# Antibody variants against a YCII-related domain protein

A helical glutamine, held by both its backbone and its surroundings of heavy-chain loop residues, marks the antibody site on this YCII-related domain-containing protein from Bacillales. The binder is an Fv, a pair of heavy and light variable domains. Nothing here is measured in a laboratory: structures and outcomes alike are computed.

Target sequence: MEQLEFLAIGKAKRENWLATMTPEEKAIMGKHLEYVRQMYAEGKVVLSGPCLDGAYGIIIYKAESAEDAQKFFENDPAVQTGVMDVELHPFKVGVMEGR

Starting design: VH: EVQLVQSGAEVKKPGESLKISCKGSGYDSNLFNIGWVRQMPGKGLEWMGMILVVNSDTRYSPSFQGQVTISADKSITTAYLQWSSLKASDTAMYYCARVVLPAESGFEFPWGQGTLVTVSS VL: DIVMTQTPLSSPVTLGQPASISCRSSQSLVQPLGINYLSWLQQRPGQPPRLLIYKASYRASGVPDRFSGSGAGTDFTLKISRVEAEDVGVYYCMQLLNRPGTFGGGTKVEIK

Here is the predicted structure of the unmutated complex.
């Protein structure tokens, strides 16, 4: 079956987020990173990373269906806790190095 | 297993303060997102407000803004609903419920057993 | 605020017969991937509410398959294919898209 692609966006809820995270927020972001790394190891992530200026971070999921992508998104601790403002969209990689 | 246990029934007089509690067990304290729901005698359910414990993001429905205070103590996995001055119209059953974001997306949605608050002179 | 309107207010039904409950939201509950964030709750007499259906059509853990949800956008339906005595209670639709959320006014299902 051909894989579909989806864009998850996580936006900071306040200015200067990266520099001012509380220990509790840092702990949740650590769990988020573990989740993303596990999903990548399972072949479910095309790429992920933060904007270095703190604007937002992204994950590009690949999944067989929108339902599966929605589940991947909803299982992210950063989504579950509400630590970030989040969105999920259907997406198509147009150009990528090595493709 | 996630469980929510609420504090016991209260009988109060108008003008008195009250703080009722909702204690959770069986999950990470950072995932302790709690909403409070009022049910007046013989009436339906009303969301009062919700707290996301990780950053204390607290939101109230318009009719409850300024009327109650929702708070949490993450160290003991407990959420609170508090009135500074009770009115007779506050007589109701109050439920807490644990919410998984976004928009109640999990197949589990645990509720506390309820706390009956009676306010009469 | 998203207003949730349920019909009917009361649904008396003969044991073993179907029941159908409608919920209309004042705004679409659909998300970009086509998921509708609409839940149905059951409150039996003297008990706290419990989740029956989430995301419009998925049964929660332990919910019998005689309960089904359908609909999209602003119009949703809960069906009970064969009403049993234990199904007596009040049913609520609910959205949490805009926190803290809103409930419908409730539908009382009772045996006639």
């Amino acid at each position: 079956m051909e894989q579909l692609e989806f864009l998850a966006i996580g936006k900071a809820k306040r200015e200067n987020w990266l520099a001012t995270m509380t220990p509790e927020e840092k702990a949740i972001m650590g769990k988020h990173l573990e989740y993303v790394r596990q999903m990548y190891a399972e072949g479910k992530v095309v790429l992920s990373g933060p904007c270095l200026d703190g604007a937002y971070g992204i994950i590009i999921y690949k999944a067989e269906s929108a339902e599966d992508a929605q589940k991947f998104f909803e299982n992210d601790p950063a989504v579950q806790t509400g630590v970030m403002d989040v969105e999920l969209h259907p997406f198509k990689v147009g150009v990528m190095e090595g493709r | 297993e996630v469980q929510l246990v609420q504090s016991g029934a209260e009988v109060k007089k108008p003008g008195e303060s009250l703080k009722i509690s909702c204690k959770g067990s069986g999950y990470d304290s950072n995932l302790f997102n709690i909403g409070w729901v009022r049910q007046m005698p013989g009436k339906g359910l009303e969301w009062m407000g919700m707290i996301l414990v990780v950053n204390s993001d607290t939101r109230y429905s318009p009719s409850f803004q300024g009327q109650v205070t929702i708070s949490a103590d993450k160290s003991i996995t407990t959420a609170y609903l508090q009135w500074s001055s009770l009115k007779a119209s506050d007589t109701a059953m109050y439920y807490c419920a644990r919410v998984v974001l976004p928009a109640e997306s999990g197949f589990e949605f645990p509720w506390g057993q309820g706390t009956l608050v009676t306010v009469s002179s | 605020d998203i207003v949730m309107t349920q019909t009917p207010l009361s649904s008396p039904v003969t044991l073993g017969q179907p029941a159908s409950i409608s919920c209309r939201s004042s705004q679409s509950l659909v998300q970009p991937l086509g998921i509708n964030y609409l839940s149905w709750l059951q409150q039996r007499p003297g008990q706290p509410p419990r989740l029956l259906i989430y995301k419009a059509s998925y049964r929660a853990s332990g919910v019998p398959d005689r309960f089904s949800g359908s609909g999209a956008g602003t119009d949703f339906t809960l069906k009970i294919s064969r009403v049993e005595a234990e199904d007596v209670g009040v049913y609520y639709c609910m959205q949490l898209l805009n926190r803290p959320g809103t409930f419908g006014g409730g539908t009382k299902v009772e045996i006639k």

Binder residues carry the prefix H: (heavy) or L: (light), while target residues, such as that glutamine, Gln80, carry none. Numbering runs sequentially along each chain and follows no antibody scheme. Each round mutates the template, meaning the best design so far, and is compared with it.

## Round 1: H:V54K

With H:V54K, predicted binding comes out much weaker than for the template. In CDR-H2, H:Val54 rests against Ile28, Thr81 and Val83, a largely nonpolar patch. The variant cannot be placed reliably on the target, plausibly because a long, charged lysine fits poorly where a compact hydrophobic group sits.

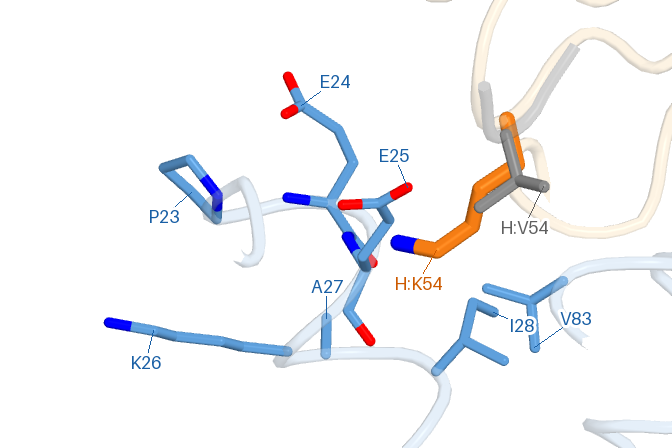
H:V54K overlaid on the template's pose, with the old side chain gray, the new one orange and target residues, including Glu25, Ile28 and Val83, blue. Dashes in these pictures mark polar contacts in a single prediction; a bond that most other predictions lack is treated as absent in the text.

## Round 2: H:D28G

H:D28G yields a binder expected to grip the target less firmly than the template does. H:Asp28 in CDR-H1 forms a salt bridge with Lys31. Glycine removes the charge and may also loosen the loop, although the variant's binding geometry is too uncertain to separate these effects.

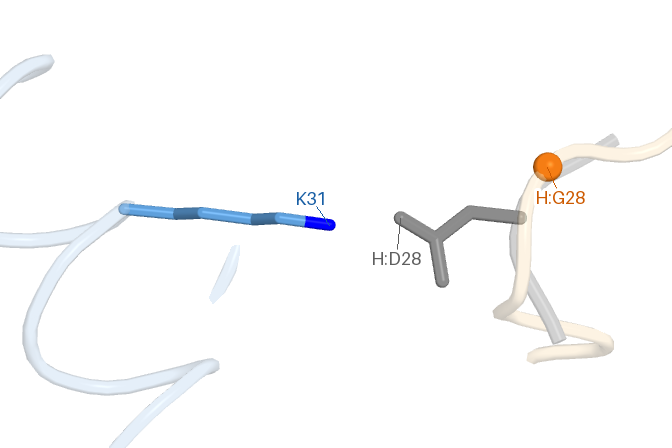
H:D28G overlaid on the template's pose, beside target Lys31.

## Round 3: H:N30I/H:P102Y

If the template receives H:N30I/H:P102Y, it is predicted to bind much less strongly. H:Asn30 in CDR-H1 lies against Ile28, and H:Pro102 in CDR-H3 against Glu74 and Val79. No dependable complex emerges for the variant. Replacing a rigid proline with a bulky tyrosine could distort CDR-H3, but this round isolates neither mutation.

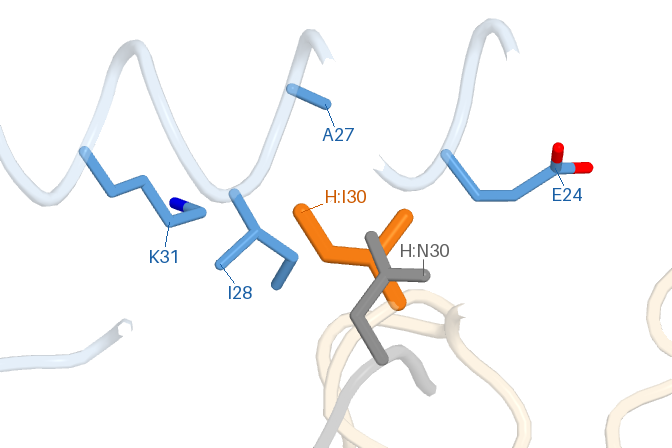
H:N30I with target Glu24, Ala27, Ile28 and Lys31.

## Round 4: H:L101N

Per the model, H:L101N lowers affinity sharply. H:Leu101 in CDR-H3 presses against Gln80, and with asparagine there the binder has no well-defined placement. The two side chains are similar in size, which suggests that leucine's nonpolar surface matters even beside a polar target residue.

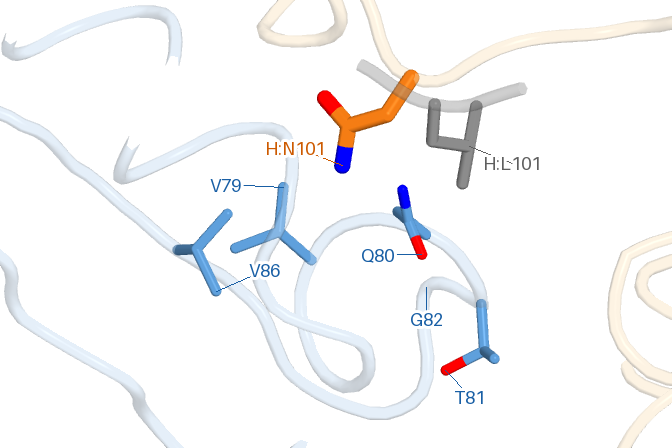
H:L101N with target Val79, Gln80, Thr81 and Gly82.

## Round 5: H:V54R/H:L101Y

With H:V54R/H:L101Y, computed binding comes out far weaker. The pair replaces the valine on Ile28, Thr81 and Val83 and the leucine on Gln80 with larger, more polar residues, and the new contacts cannot be assigned. Neither mutation can be blamed individually, though the result agrees with rounds 1 and 4 in favoring the original aliphatic side chains.

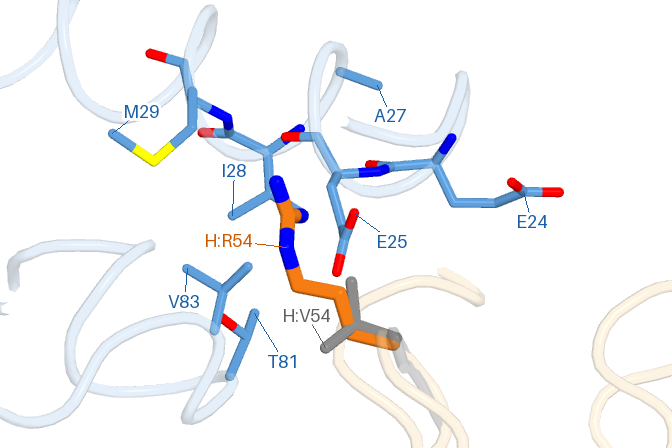
H:V54R overlaid on the template's pose, near target Glu25, Ile28, Thr81 and Val83.

## Round 6: L:R99I

L:R99I yields a binder predicted to hold the target about as firmly as the template. L:Arg99 in CDR-L3 places its positive charge near that of Lys13. Isoleucine removes this pairing but makes no lasting contact of its own. Any repulsion therefore appears to cost little, and the template keeps its arginine.

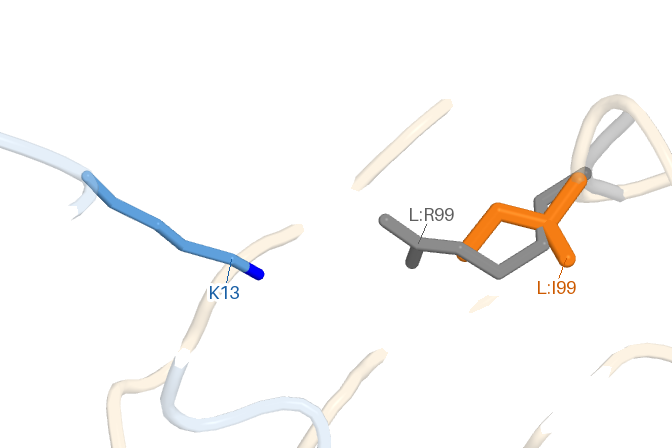
L:R99I with target Lys13.

## Round 7: H:N55D

If H:N55D is introduced, the binder is expected to bind more strongly. H:Asn55 in CDR-H2 only grazes Lys13, Glu25, Gly82 and Val83. Aspartate has nearly the same shape and forms a salt bridge with Lys13, which H:Asp57 also engages. That attraction seems to outweigh the nearby negative charge of Glu25. H:N55D joins the template.

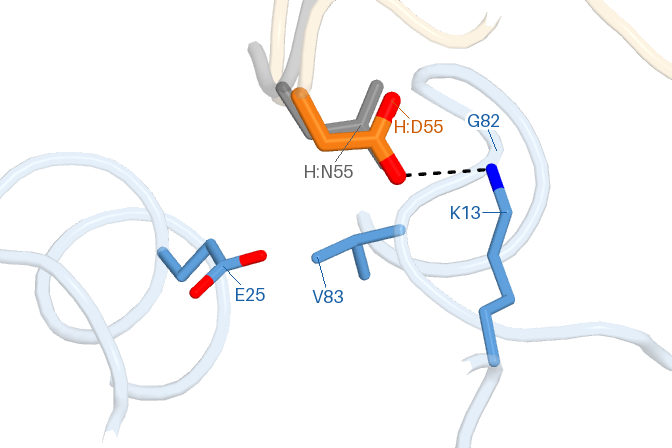
H:N55D with target Lys13, Glu25, Gly82 and Val83.

## Round 8: L:K55Y/L:Y58K

According to the model, L:K55Y/L:Y58K greatly reduces affinity. In CDR-L2, L:Lys55 forms a salt bridge with Glu74, and L:Tyr58 a hydrogen bond with Glu67. The swap preserves net charge yet leaves no trustworthy arrangement of the complex. The exact placement of these groups along the target helix presumably matters more than loop composition.

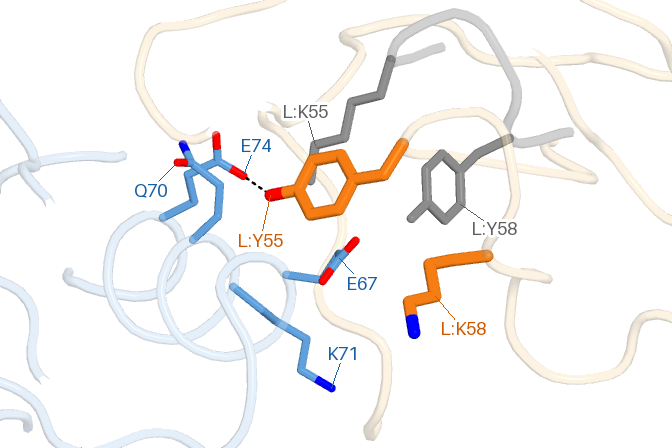
L:K55Y/L:Y58K with target Glu67, Gln70, Lys71 and Glu74.

## Round 9: H:V100L

With H:V100L, modelled binding comes out about equal to the template's. H:Val100 in CDR-H3 touches Gln80 in the starting design but has no consistent contact in the current template. The longer leucine reaches Gln80 without evident benefit, so valine stays.

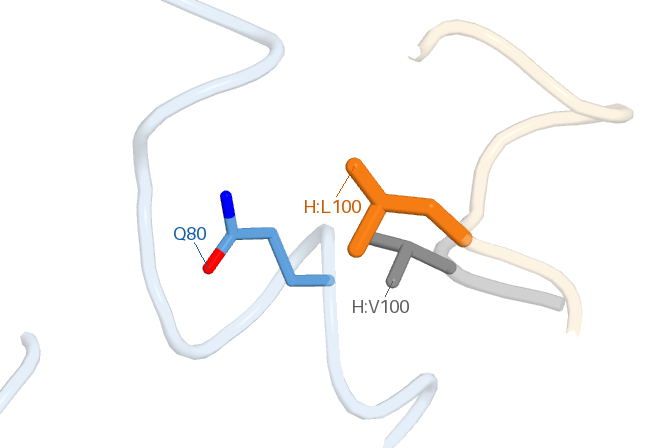
H:V100L with target Gln80.

## Round 10: L:K55N

L:K55N yields a binder predicted to grip far less firmly. Asparagine is neutral and shorter than lysine, so it cannot reproduce the salt bridge to Glu74, and the variant's position on the target is unresolved. Because L:Tyr58 is untouched this time, the loss traces to position L:55, most likely through that charge pair.

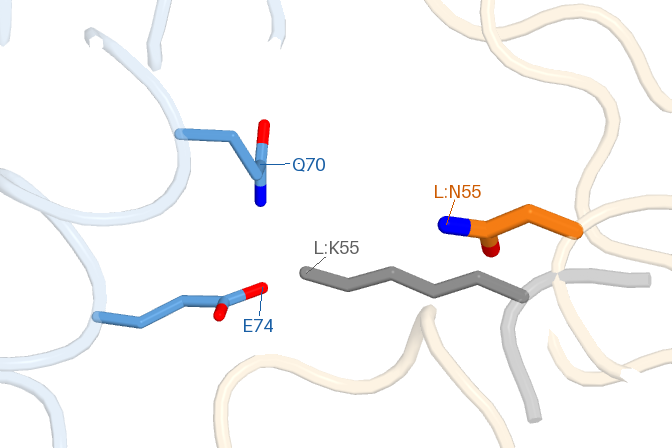
L:K55N with target Gln70 and Glu74.

## Round 11: L:P32Q

If the template takes L:P32Q, it is expected to bind less strongly. L:Pro32 in CDR-L1 sits against His89, whereas glutamine only brushes Leu88 and His89. The neighboring L:Leu33 also loses its contact with Ala66. Proline may hold the loop in a shape that seats this leucine.

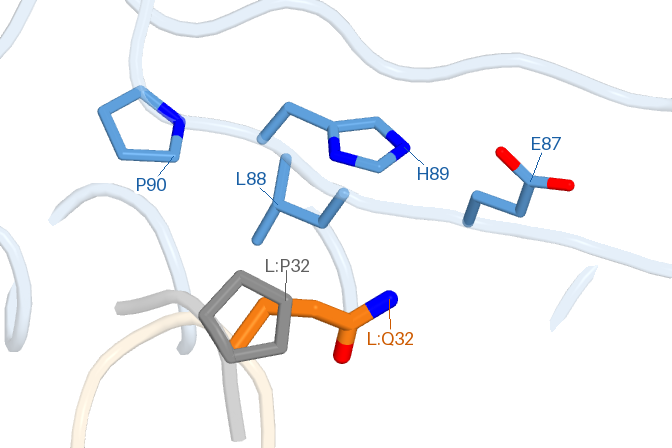
L:P32Q with target Glu87, Leu88, His89 and Pro90.

## Round 12: H:N30I/L:I35T

Per the model, H:N30I/L:I35T boosts affinity greatly. H:Ile30 keeps the contact with Ile28 and adds one with Lys31, both of which offer hydrocarbon surface. In CDR-L1, L:Thr35 lies against Gln70 as isoleucine does, and also forms a hydrogen bond with it. Elsewhere, H:Val54 gains contact with Glu25, H:Phe107 with Glu74 and L:Leu33 with Ala69, while H:Pro102 leaves Glu74.

The credit cannot be divided, and both mutations enter the template. Since H:N30I is accommodated here, H:P102Y becomes the likelier cause of the loss in round 3.

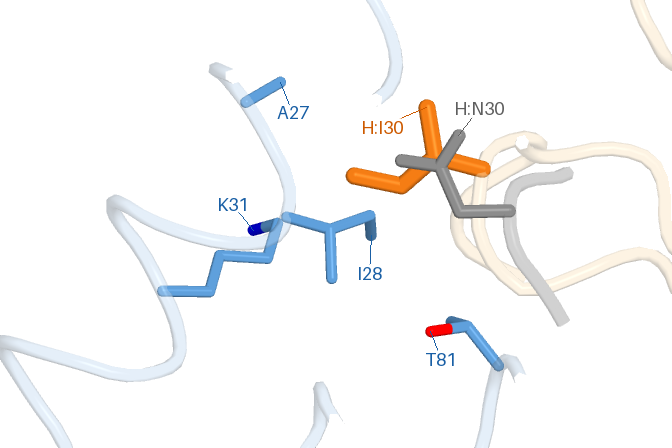
H:N30I with target Ala27, Ile28, Lys31 and Thr81.

## Round 13: H:I30Y/H:D55L

With H:I30Y/H:D55L, predicted binding comes out much weaker. H:Tyr30 meets the same partners as isoleucine, Ile28 and Lys31. H:Leu55 touches Lys13, Glu25 and Val83 but gives up the salt bridge. Nearby, H:Leu52 loses Gly82, and H:Val54 loses Val83 while gaining Glu24. The missing charge and altered CDR-H2 packing offer an explanation, although tyrosine's bulk may contribute.

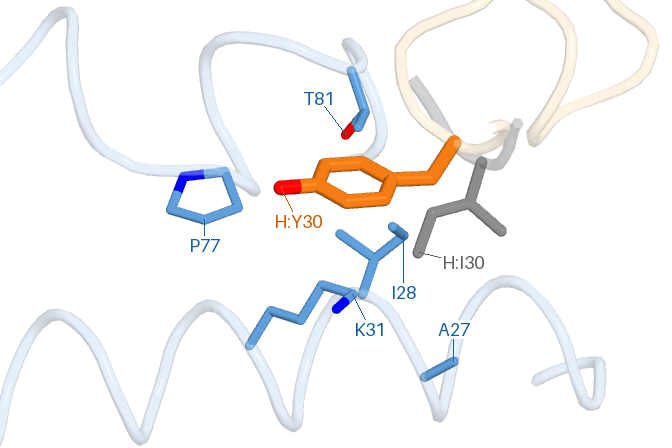
H:I30Y with target Ile28, Lys31, Pro77 and Thr81.

## Round 14: H:D57L/H:S105G

H:D57L/H:S105G yields a binder with a far weaker computed grip. In the template, H:Asp57 in CDR-H2 lies against Lys13 in a salt bridge, and H:Ser105 in CDR-H3 touches Glu74 and hydrogen-bonds to it. The mutations remove both polar groups, and the variant settles into no credible binding mode. Either loss, or both, could be responsible.

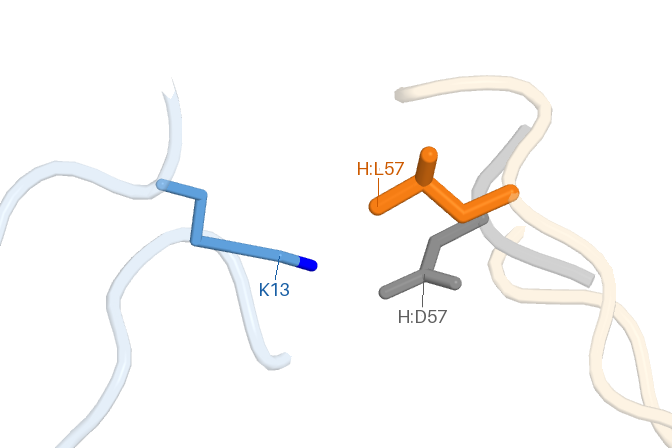
H:D57L overlaid on the template's pose, beside target Lys13.

## Round 15: H:L31I

If H:L31I is made, the binder is predicted to bind more strongly. In the template, H:Leu31 in CDR-H1 contacts only Thr81. Isoleucine also reaches Gln80, as leucine does in the starting design. Branching closer to the backbone may fit this surface better, and the mutation is kept.

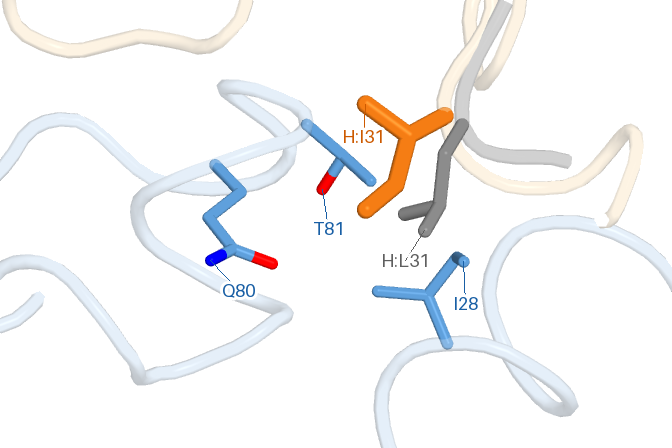
H:L31I with target Ile28, Gln80 and Thr81.

## Best design and target preferences

The best design of the series carries H:N30I/H:L31I/H:N55D/L:I35T. It ranks far above the starting design, and its interface is predicted with confidence.

Final design: VH: EVQLVQSGAEVKKPGESLKISCKGSGYDSIIFNIGWVRQMPGKGLEWMGMILVVDSDTRYSPSFQGQVTISADKSITTAYLQWSSLKASDTAMYYCARVVLPAESGFEFPWGQGTLVTVSS VL: DIVMTQTPLSSPVTLGQPASISCRSSQSLVQPLGTNYLSWLQQRPGQPPRLLIYKASYRASGVPDRFSGSGAGTDFTLKISRVEAEDVGVYYCMQLLNRPGTFGGGTKVEIK

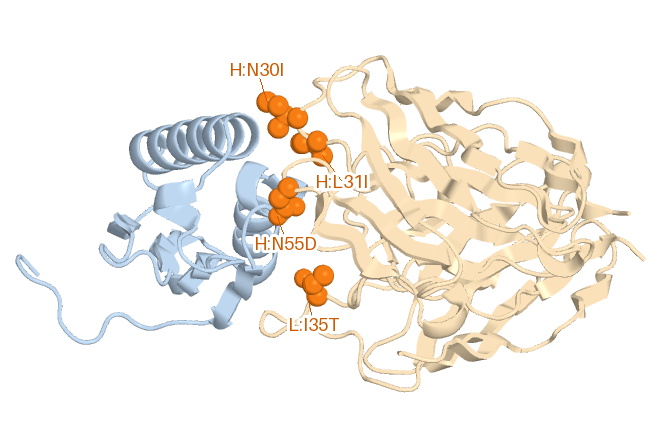
The whole final complex, with the target pale blue, the binder pale orange and side chains that differ from the start as orange spheres.

The predictions favor aliphatic side chains over the surface formed by Ile28, Gln80, Thr81 and Val83: H:Val54, H:Leu101 and H:Ile31. They also favor H:Ile30 together with a small hydrogen-bonding residue, L:Thr35, at Gln70. Near His89 they prefer the rigid L:Pro32, beside the broadly packed L:Leu33.

Around this packing, they favor complementary charges, chiefly L:Lys55 at Glu74 and H:Asp55 at Lys13. H:Asp57, H:Ser105, H:Pro102 and L:Tyr58 look worth retaining, though each is changed only as part of a pair. H:Asp28 is preferred to glycine, even though its salt bridge is not among the final contacts.

The changes to avoid, by these predictions, are long cationic residues at H:54, polar replacements at H:101 and removal of salt-bridge partners. Added contact at H:100 and removal of the charge at L:99 make little computed difference.